The target is a putative pterin-4-alpha-carbinolamine dehydratase from the Terrabacteria group.

Target sequence: MAKLEESEILSALKEKIKGWEHTGDEIKKVYNFKDFNASIKFVNNLAGIAESMSHHPDIKIQYNKVTLNLSTHDEGGITSKDIKLAQKADEISS

Starting antibody Fv, with the heavy chain (HC) and light chain (LC) each numbered sequentially: VH: EVQLQQSGAELVRAGSSVKMSCKASGYTFTDDDSNWVKQRPGQGLEWIGYIDTDSGETKYNEKFKGKTTLTVDKSSSTAYMQLRSLTSEDSAVYFCARSPPPLMEGTALYWGQGTTLTVSS VL: DISMTQGTSSLSARLGDRVTISCRASQDIGILLNWYQQKPDGTVSLLIYYTDKLHSGVPSRFSGSGSGTDYSLTISTLEQEDIATYFCQQVYGGTATFGGGTKLEIK

This is the structural model for those sequences.
């Protein structure tokens, strides 16, 4: 899995993963839910996706907010796996 | 219109190998996943595995790991499944199916018509 | 491994009836549950993905519900074309296991 160019990341942020932002070597999104139970349900569904892909996000839970940070450590940046995981996270969050 | 066209029925001897194909048309063969599903006569559906059409990465149901090889040819929009060391237990209809993003691998959105394999002793 | 159980292998109902088909997972799979229809000619198609999301082009009489381990497919008003076998499928944790199927017939 090759590290993405800056232009490829920008294209993905506009076309595929709305609401994500590029920060350093990562992409990041904060999800807001109704309550803590909804946050936990989201994280549990996300766990199934992450295990399936063998690709795991950094997850921070602050009550009704879930922050995801994605990168591919072996490549030192963002790859298509990060974009795919972000797309799947968005799909289950709604 | 999206279509998955699978290769024709096969009659083969036990112990041999077979390779069947699944050609996609009506959309760009890009970063979706190509799934394969087995159905024995009168039985339910059994997931074999998938191949990422972009990277070539594969995942197999453990039951099929030594039996099955999945490959893709991007230029022809064709996915392939090879079964080897055939036995009568391999007689079945085999479906290909595609899972485009953002769907999970294994979620079969587009289905082929199936290829019937008959293994004779 | 995650097993999927459809407790009813065959179901008969009248045209116009409300029909519910059940599916149970051996563990919590969240929303990662799909439903498929296999017509008598062998044609398979996706009806519902992620528990309750209706696939494009599928009639609105189909709906899905459930969570955790228990899931249902509902046909609000049974039509002749709904004669088929219905399969649930989990896509949790990198595997994709189908239920045994429920054959729906019109009485």
């Amino acid at each position: 899995m090759a590290k993405l160019e800056e232009s490829e990341i920008l294209s993905a942020l506009k076309e595929k993963i709305k609401g994500w932002e590029h920060t350093g070597d990562e992409i990041k999104k904060v999800y807001n839910f109704k309550d803590f139970n909804a946050s936990i349900k989201f994280v549990n569904n996300l766990a199934g996706i992450a295990e399936s892909m063998s690709h795991h996000p950094d997850i921070k839970i602050q009550y009704n907010k879930v922050t995801l940070n994605l990168s591919t450590h072996d490549e030192g940046g963002i790859t298509s796996k990060d974009i795919k995981l972000a797309q799947k996270a968005d799909e289950i969050s709604s | 219109e999206v279509q998955l066209q699978q290769s024709g029925a096969e009659l083969v001897r036990a112990g041999s190998s077979v390779k069947m194909s699944c050609k996609a048309s009506g959309y760009t063969f890009t970063d979706d996943d190509s799934n394969w599903v087995k159905q024995r006569p009168g039985q339910g559906l059994e997931w074999i595995g998938y191949i990422d059409t972009d990277s070539g990465e594969t995942k197999y149901n453990e039951k099929f790991k030594g039996k099955t090889t999945l490959t893709v040819d991007k230029s022809s929009s064709t996915a392939y499944m090879q079964l080897r060391s055939l036995t009568s237990e391999d007689s079945a209809v085999y479906f290909c199916a595609r899972s485009p993003p953002p769907l999970m691998e294994g979620t079969a959105l587009y289905w082929g018509q199936g290829t019937t394999l008959t293994v004779s002793s | 491994d995650i097993s999927m159980t459809q407790g009813t292998s065959s179901l008969s109902a009248r045209l116009g009836d409300r029909v519910t088909i059940s599916c149970r997972a051996s563990q919590d799979i969240g929303i990662l549950l799909n439903w498929y229809q296999q017509k008598p000619d062998g044609t398979v198609s996706l009806l519902i993905y992620y528990t309750d999301k209706l696939h494009s082009g599928v009639p609105s009489r189909f709906s899905g519900s459930g969570s955790g381990t228990d899931y249902s497919l509902t046909i609000s008003t049974l039509e002749q074309e709904d004669i088929a076998t219905y399969f649930c499928q989990q896509v949790y944790g990198g595997t994709a296991t189908f239920g045994g199927g429920t054959k729906l017939e019109i009485k």

Nothing here was measured in a lab; every structure and every effect on binding is a model's prediction.

The starting design is the first template, the best design so far on which each step builds. When HC Leu103→Glu and LC Tyr92→Leu are introduced together, the predicted complex is far weaker. In the template, HC Leu103 grazes the target's Lys88, and LC Tyr92 lies against the target's Gly48. The variant cannot be placed on the target reliably, so there are no new contacts to inspect, and this step cannot say which mutation is responsible. Both are dropped.

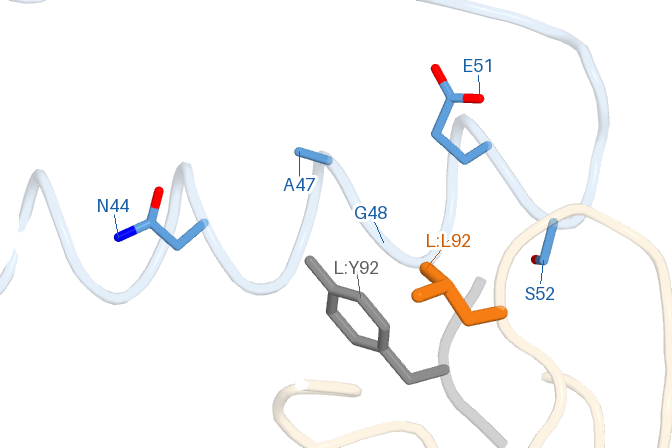
LC Tyr92→Leu, with the old side chain in gray, the new one in orange, and target Asn44, Ala47, Gly48, Glu51 and Ser52 in blue. Each close-up shows one of several predicted models, with close polar atoms joined by dashes; the text follows the consensus of the predictions, so the two can differ.

Following LC Gly94→Asn, the modelled complex is about equally stable. This CDR-L3 glycine brushes the target's Ser52, and asparagine extends that light touch to Glu51. The added amide finds no firm partner, and the template keeps its glycine.

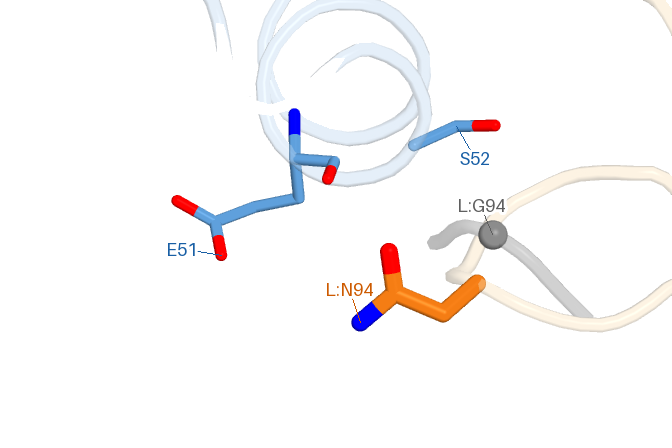
LC Gly94→Asn beside target Glu51 and Ser52.

Variant LC Lys53→Thr behaves in the model as a badly compromised binder. The CDR-L2 lysine just reaches the target's Glu91 and Ser94, while threonine makes no lasting contact. The hydrogen bond from LC Tyr49 to Glu91 also disappears. A long, positive side chain near this glutamate may matter more than its faint contacts suggest, and the lysine stays.

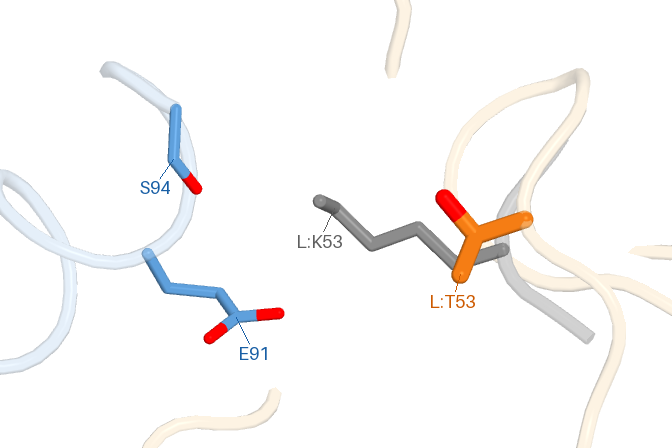
LC Lys53→Thr with target Glu91 and Ser94.

If HC Leu103→Glu and LC Ile31→Gly are tested together, they should come out far behind the template. LC Ile31 rests against the target's Asn45 and Ile92 and makes a backbone hydrogen bond to Asn45. Glycine removes that side chain, while glutamate puts a charge where HC Leu103 skims the target's Lys88. The model finds no convincing binding arrangement, and either change could be the cause. Neither is kept.

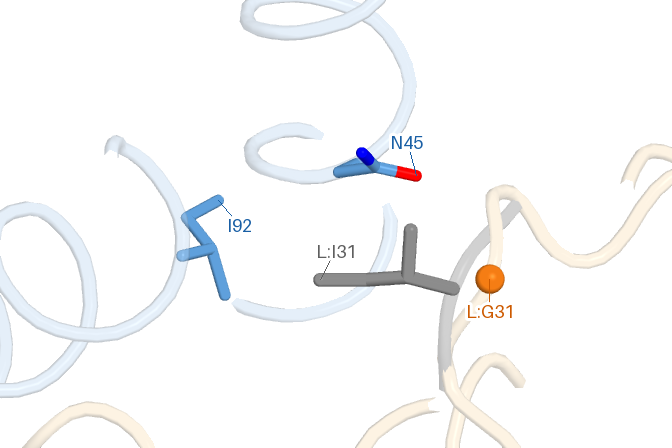
LC Ile31→Gly, laid onto the earlier design's pose, with target Asn45 and Ile92.

On this prediction, HC Asp31→Ser would make binding much weaker. The CDR-H1 aspartate sits just within reach of the target's Lys16 and Lys84, and serine holds on to neither. Opposite charges attract without close packing, so losing the negative charge near these lysines is a plausible explanation. The aspartate remains.

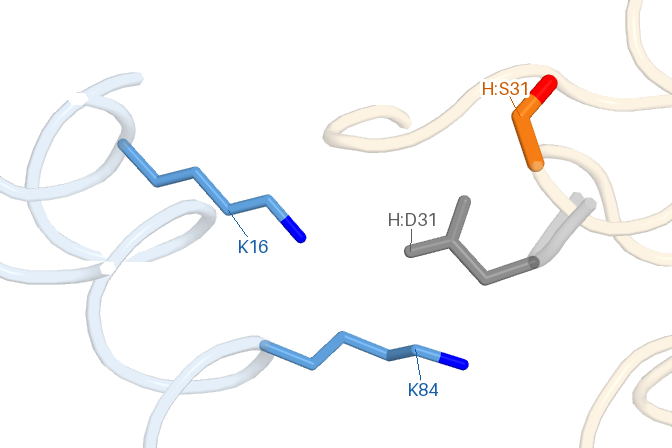
HC Asp31→Ser near target Lys16 and Lys84.

With HC Pro102→Ser and HC Gly106→Ala applied, predicted binding is enhanced. Serine touches the target's Gln87 and Glu91 more lightly than proline does, and position 106 has no steady contact before or after. The gains appear in their CDR-H3 neighbours: HC Pro101 settles against Gln87 and forms a backbone hydrogen bond to the target's Lys88, and HC Leu103 meets Glu91, although HC Met104 loses its packing against Lys88. Removing a rigid proline and a flexible glycine may let the loop seat differently. The pair shares the credit and enters the template.

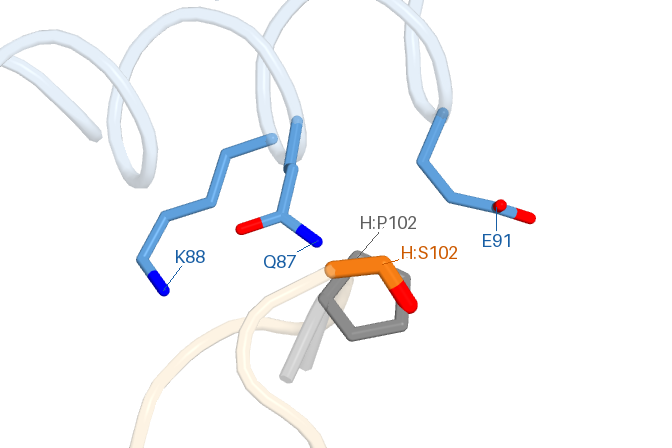
HC Pro102→Ser with target Gln87, Lys88 and Glu91.

When LC Gly94→Gln is introduced, the modelled complex is essentially no different in strength. In the updated template, the glycine makes a backbone hydrogen bond to the target's Ser52. Glutamine bonds to the backbone of the target's Glu51 instead, while LC Tyr49 loses its packing against Glu91. It looks like an even trade, and the template is unchanged.

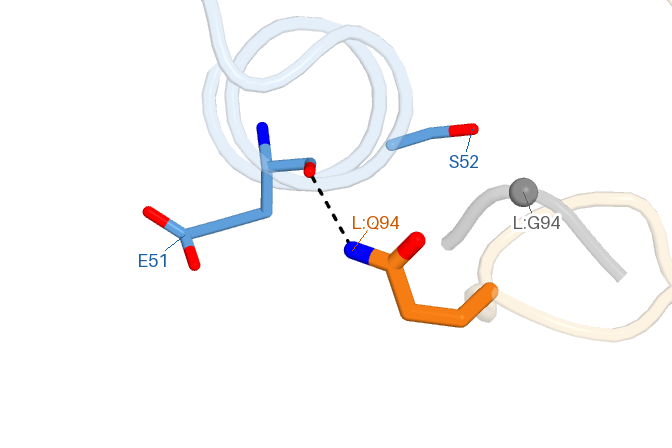
LC Gly94→Gln beside target Glu51 and Ser52.

Following LC Tyr49→Arg, the complex is predicted to be far less stable. Although it is a framework residue, this tyrosine both hydrogen-bonds to the target's Glu91 and leans against it. Arginine might seem a natural partner for glutamate, yet the variant has no dependable fit on the target. A flexible positive side chain apparently cannot replace the ring and its hydroxyl, so tyrosine stays.

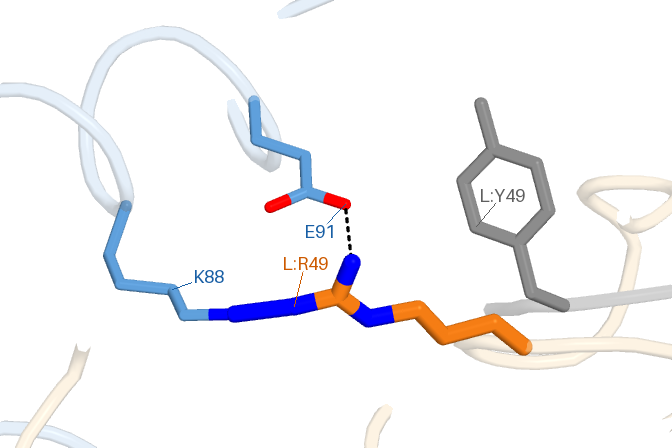
LC Tyr49→Arg with target Lys88 and Glu91.

Variant LC Tyr92→Phe is computed to bind about as well as the template. Both rings lie over the target's Gly48, where the lack of a side chain leaves room on the helix surface, so the hydroxyl seems dispensable. LC Lys53 gains a salt bridge to the target's Glu91 and a hydrogen bond to its backbone, but with no overall benefit. The mutation is not carried forward.

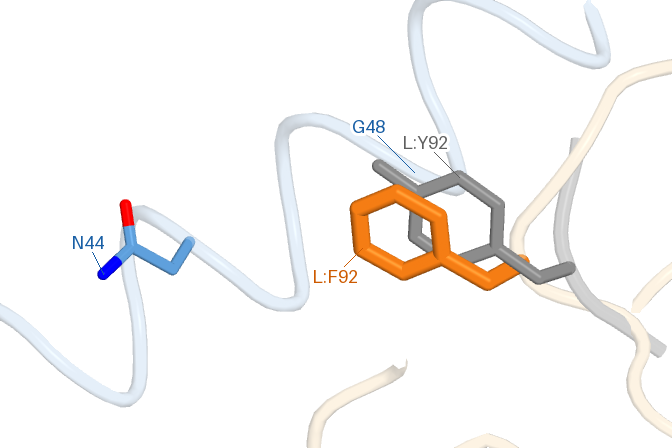
LC Tyr92→Phe with target Asn44 and Gly48.

If LC Gly94→Ser is tested, it should come out roughly level with the template. The backbone hydrogen bond to the target's Ser52 gives way to a glancing contact with Glu51, while LC Lys53 again picks up its salt bridge and hydrogen bond to Glu91. These changes may offset one another, and glycine is retained.

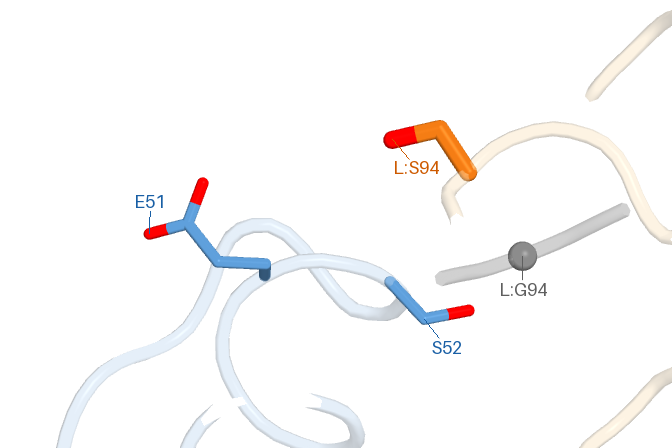
LC Gly94→Ser beside target Glu51 and Ser52.

On this prediction, HC Leu103→Glu alone would make binding far weaker. The leucine lies against the target's Glu91 and makes a backbone hydrogen bond to Lys88. With glutamate, the binder shifts, and the backbone bond goes to the target's Lys16. New contacts form, including hydrogen bonds from HC Lys59 to the target's Glu51 and Ser54, but HC Asp52 loses its salt bridge to Lys84 and HC Pro101 lets go of Gln87 and Lys88. Repulsion from Glu91 is a likely cause and may also have hurt the earlier pairs containing this mutation. Leucine stays.

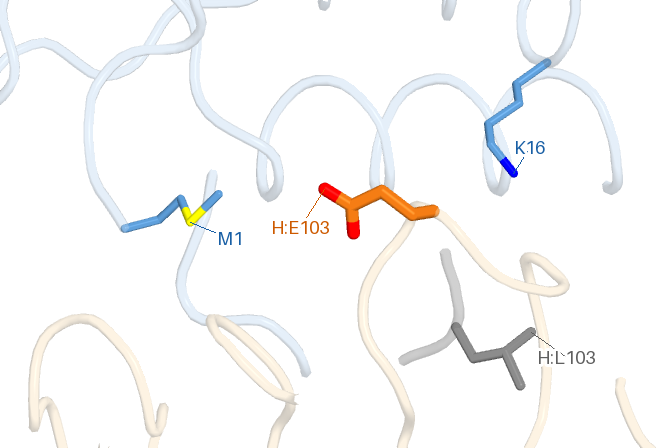
HC Leu103→Glu, with the old binder laid onto the new pose, near target Met1 and Lys16.

With HC Asp33→Tyr applied, binding is expected to improve. The CDR-H1 aspartate has no consistent contact with the target, whereas tyrosine both hydrogen-bonds to the target's Lys88 and rests against it. Lysine offers a hydrocarbon stalk as well as a charged tip, which suits an aromatic ring bearing a hydroxyl. The longer reach probably helps too. Tyr33 joins the template.

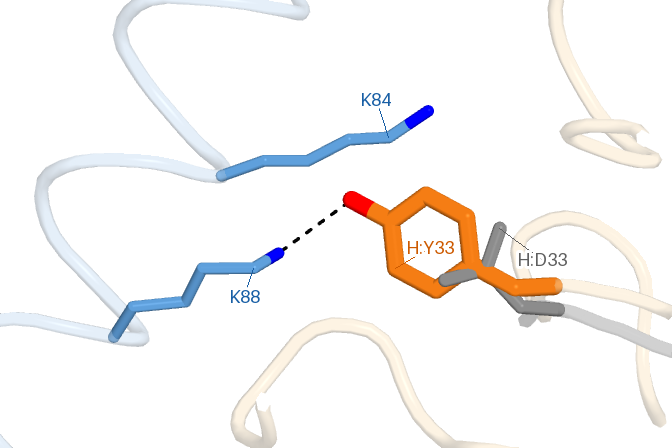
HC Asp33→Tyr with target Lys84 and Lys88.

When HC Phe29→Leu is introduced, the predicted complex is tighter. Neither residue at this CDR-H1 position engages the target. Elsewhere, LC Tyr50 gains packing against the target's Ile49 and LC Lys53 against Ile92, while HC Leu103 loses its packing against Glu91. A smaller side chain may subtly alter how the Fv sits, though the contacts do not show how. Leu29 is carried forward.

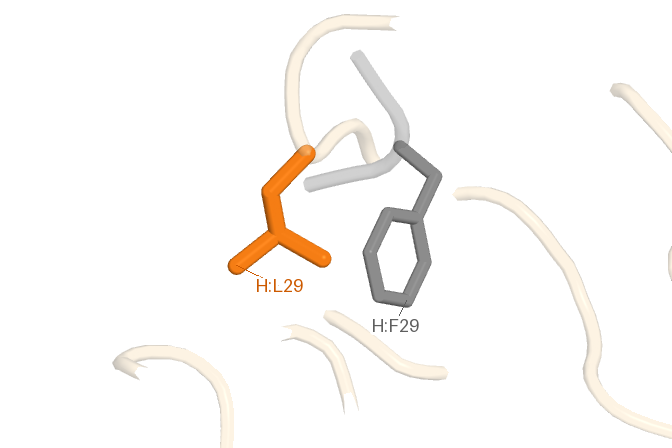
HC Phe29→Leu, with the old binder laid onto the new pose and no target residue close enough to draw.

Following LC Ile31→Val, the modelled complex is less stable. Both side chains sit against the target's Asn45, so the contacts alone do not explain the loss. Valine is one carbon smaller and may fill the space less well. The template keeps isoleucine.

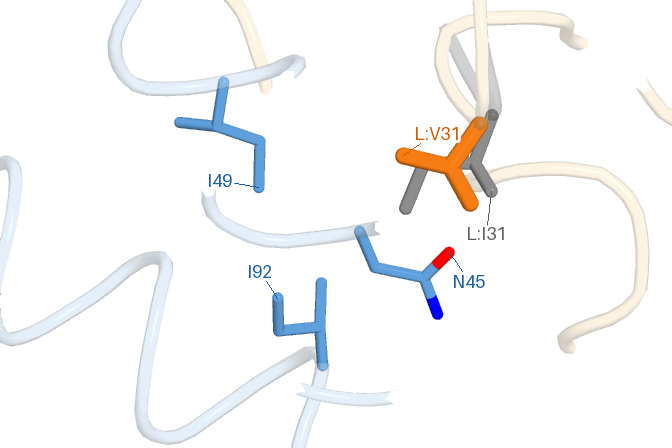
LC Ile31→Val with target Asn45, Ile49 and Ile92.

Variant HC Glu105→Gln behaves in the prediction much like the template. The CDR-H3 glutamate's salt bridge to the target's Lys88 is replaced by faint contacts with Lys88 and Met53, and LC Tyr92 gains packing against the target's Glu51. This salt bridge seems to add little overall, perhaps because Lys88 has other partners on the binder. The mutation is not adopted.

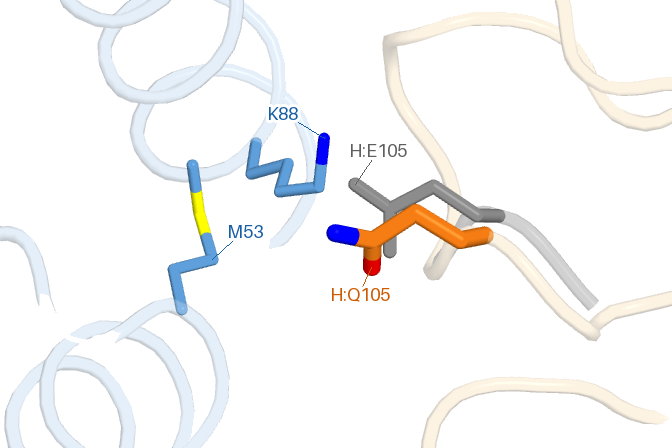
HC Glu105→Gln with target Met53 and Lys88.

If HC Met104→Leu and LC Tyr50→Arg are tested together, they should fall far behind the template. The methionine lies against the target's Ile49 and Lys88, and the tyrosine covers Ile49, Glu91 and Ile92. The variant yields no trustworthy placement. A charge over the isoleucines could be costly, as could replacing flexible methionine with branched leucine, but the effects cannot be separated. Both mutations are discarded.

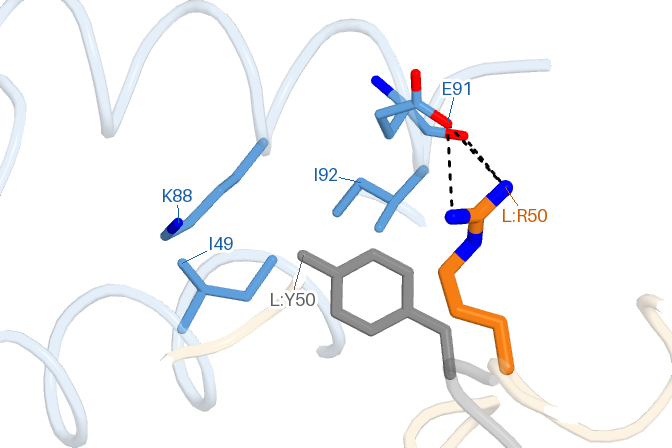
LC Tyr50→Arg with target Ile49, Lys88, Glu91 and Ile92.

On this prediction, HC Leu109→Glu together with LC Gly94→Gln would make binding stronger. HC position 109, in CDR-H3, has no regular target contact in either form, and LC position 94 only skims the target's Ser52 before and after. LC Tyr92 gains packing against the target's Glu51, but it also does so with the neutral HC Glu105→Gln, so the cause remains unclear. Gln94 alone is neutral on an earlier template, which hints at a role for Glu109 without isolating it. Both are kept.

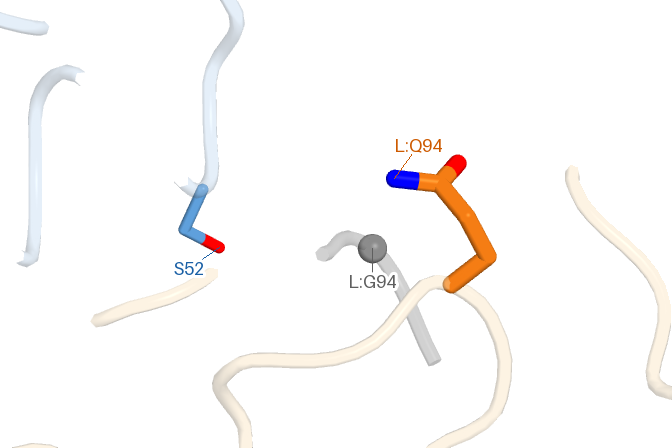
LC Gly94→Gln beside target Ser52.

That variant is the best design overall, and it is predicted to bind far better than the start. It carries HC Phe29→Leu, Asp33→Tyr, Pro102→Ser, Gly106→Ala and Leu109→Glu, plus LC Gly94→Gln.

Final sequence: VH: EVQLQQSGAELVRAGSSVKMSCKASGYTLTDDYSNWVKQRPGQGLEWIGYIDTDSGETKYNEKFKGKTTLTVDKSSSTAYMQLRSLTSEDSAVYFCARSPPSLMEATAEYWGQGTTLTVSS VL: DISMTQGTSSLSARLGDRVTISCRASQDIGILLNWYQQKPDGTVSLLIYYTDKLHSGVPSRFSGSGSGTDYSLTISTLEQEDIATYFCQQVYGQTATFGGGTKLEIK

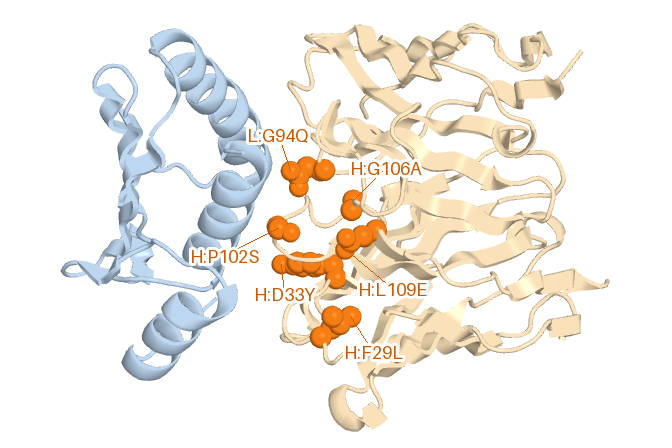
The whole final complex, with the target in pale blue, the binder in pale orange, and side chains that differ from the start as orange spheres.

The final interface is modelled with confidence, and it suggests what this mostly helical site wants. Facing the target's lysines, the predictions favor acidic and hydrogen-bonding groups that can reach them. HC Asp31 pairs with Lys16, and HC Asp52 with Lys84, which HC Tyr33 now also engages in place of Lys88. HC Glu105 bridges to Lys88, though glutamine serves about as well. Nearby, HC Pro101 and Ser102 fit against the target's Gln87, with Pro101 adding a backbone hydrogen bond to Lys88.

Around the target's Asn45, Gly48, Ile49 and Ile92, the predictions favor sizeable hydrophobic and aromatic side chains: HC Met104, LC Ile31, LC Leu32, LC Tyr50, and either tyrosine or phenylalanine at LC 92. Near the target's Glu91, they favor tyrosine at LC 49, lysine at LC 53 and leucine at HC 103. LC 94 accepts glycine or any of the neutral polar residues tried, and positions away from the interface, such as HC 29, can help indirectly.

The changes to avoid, on these predictions, are an acid at HC 103, losing the charge at HC 31 or LC 53, and shrinking LC Ile31. Arginine is disfavored in place of LC Tyr49 and suspect in place of LC Tyr50, even with a target glutamate beside them.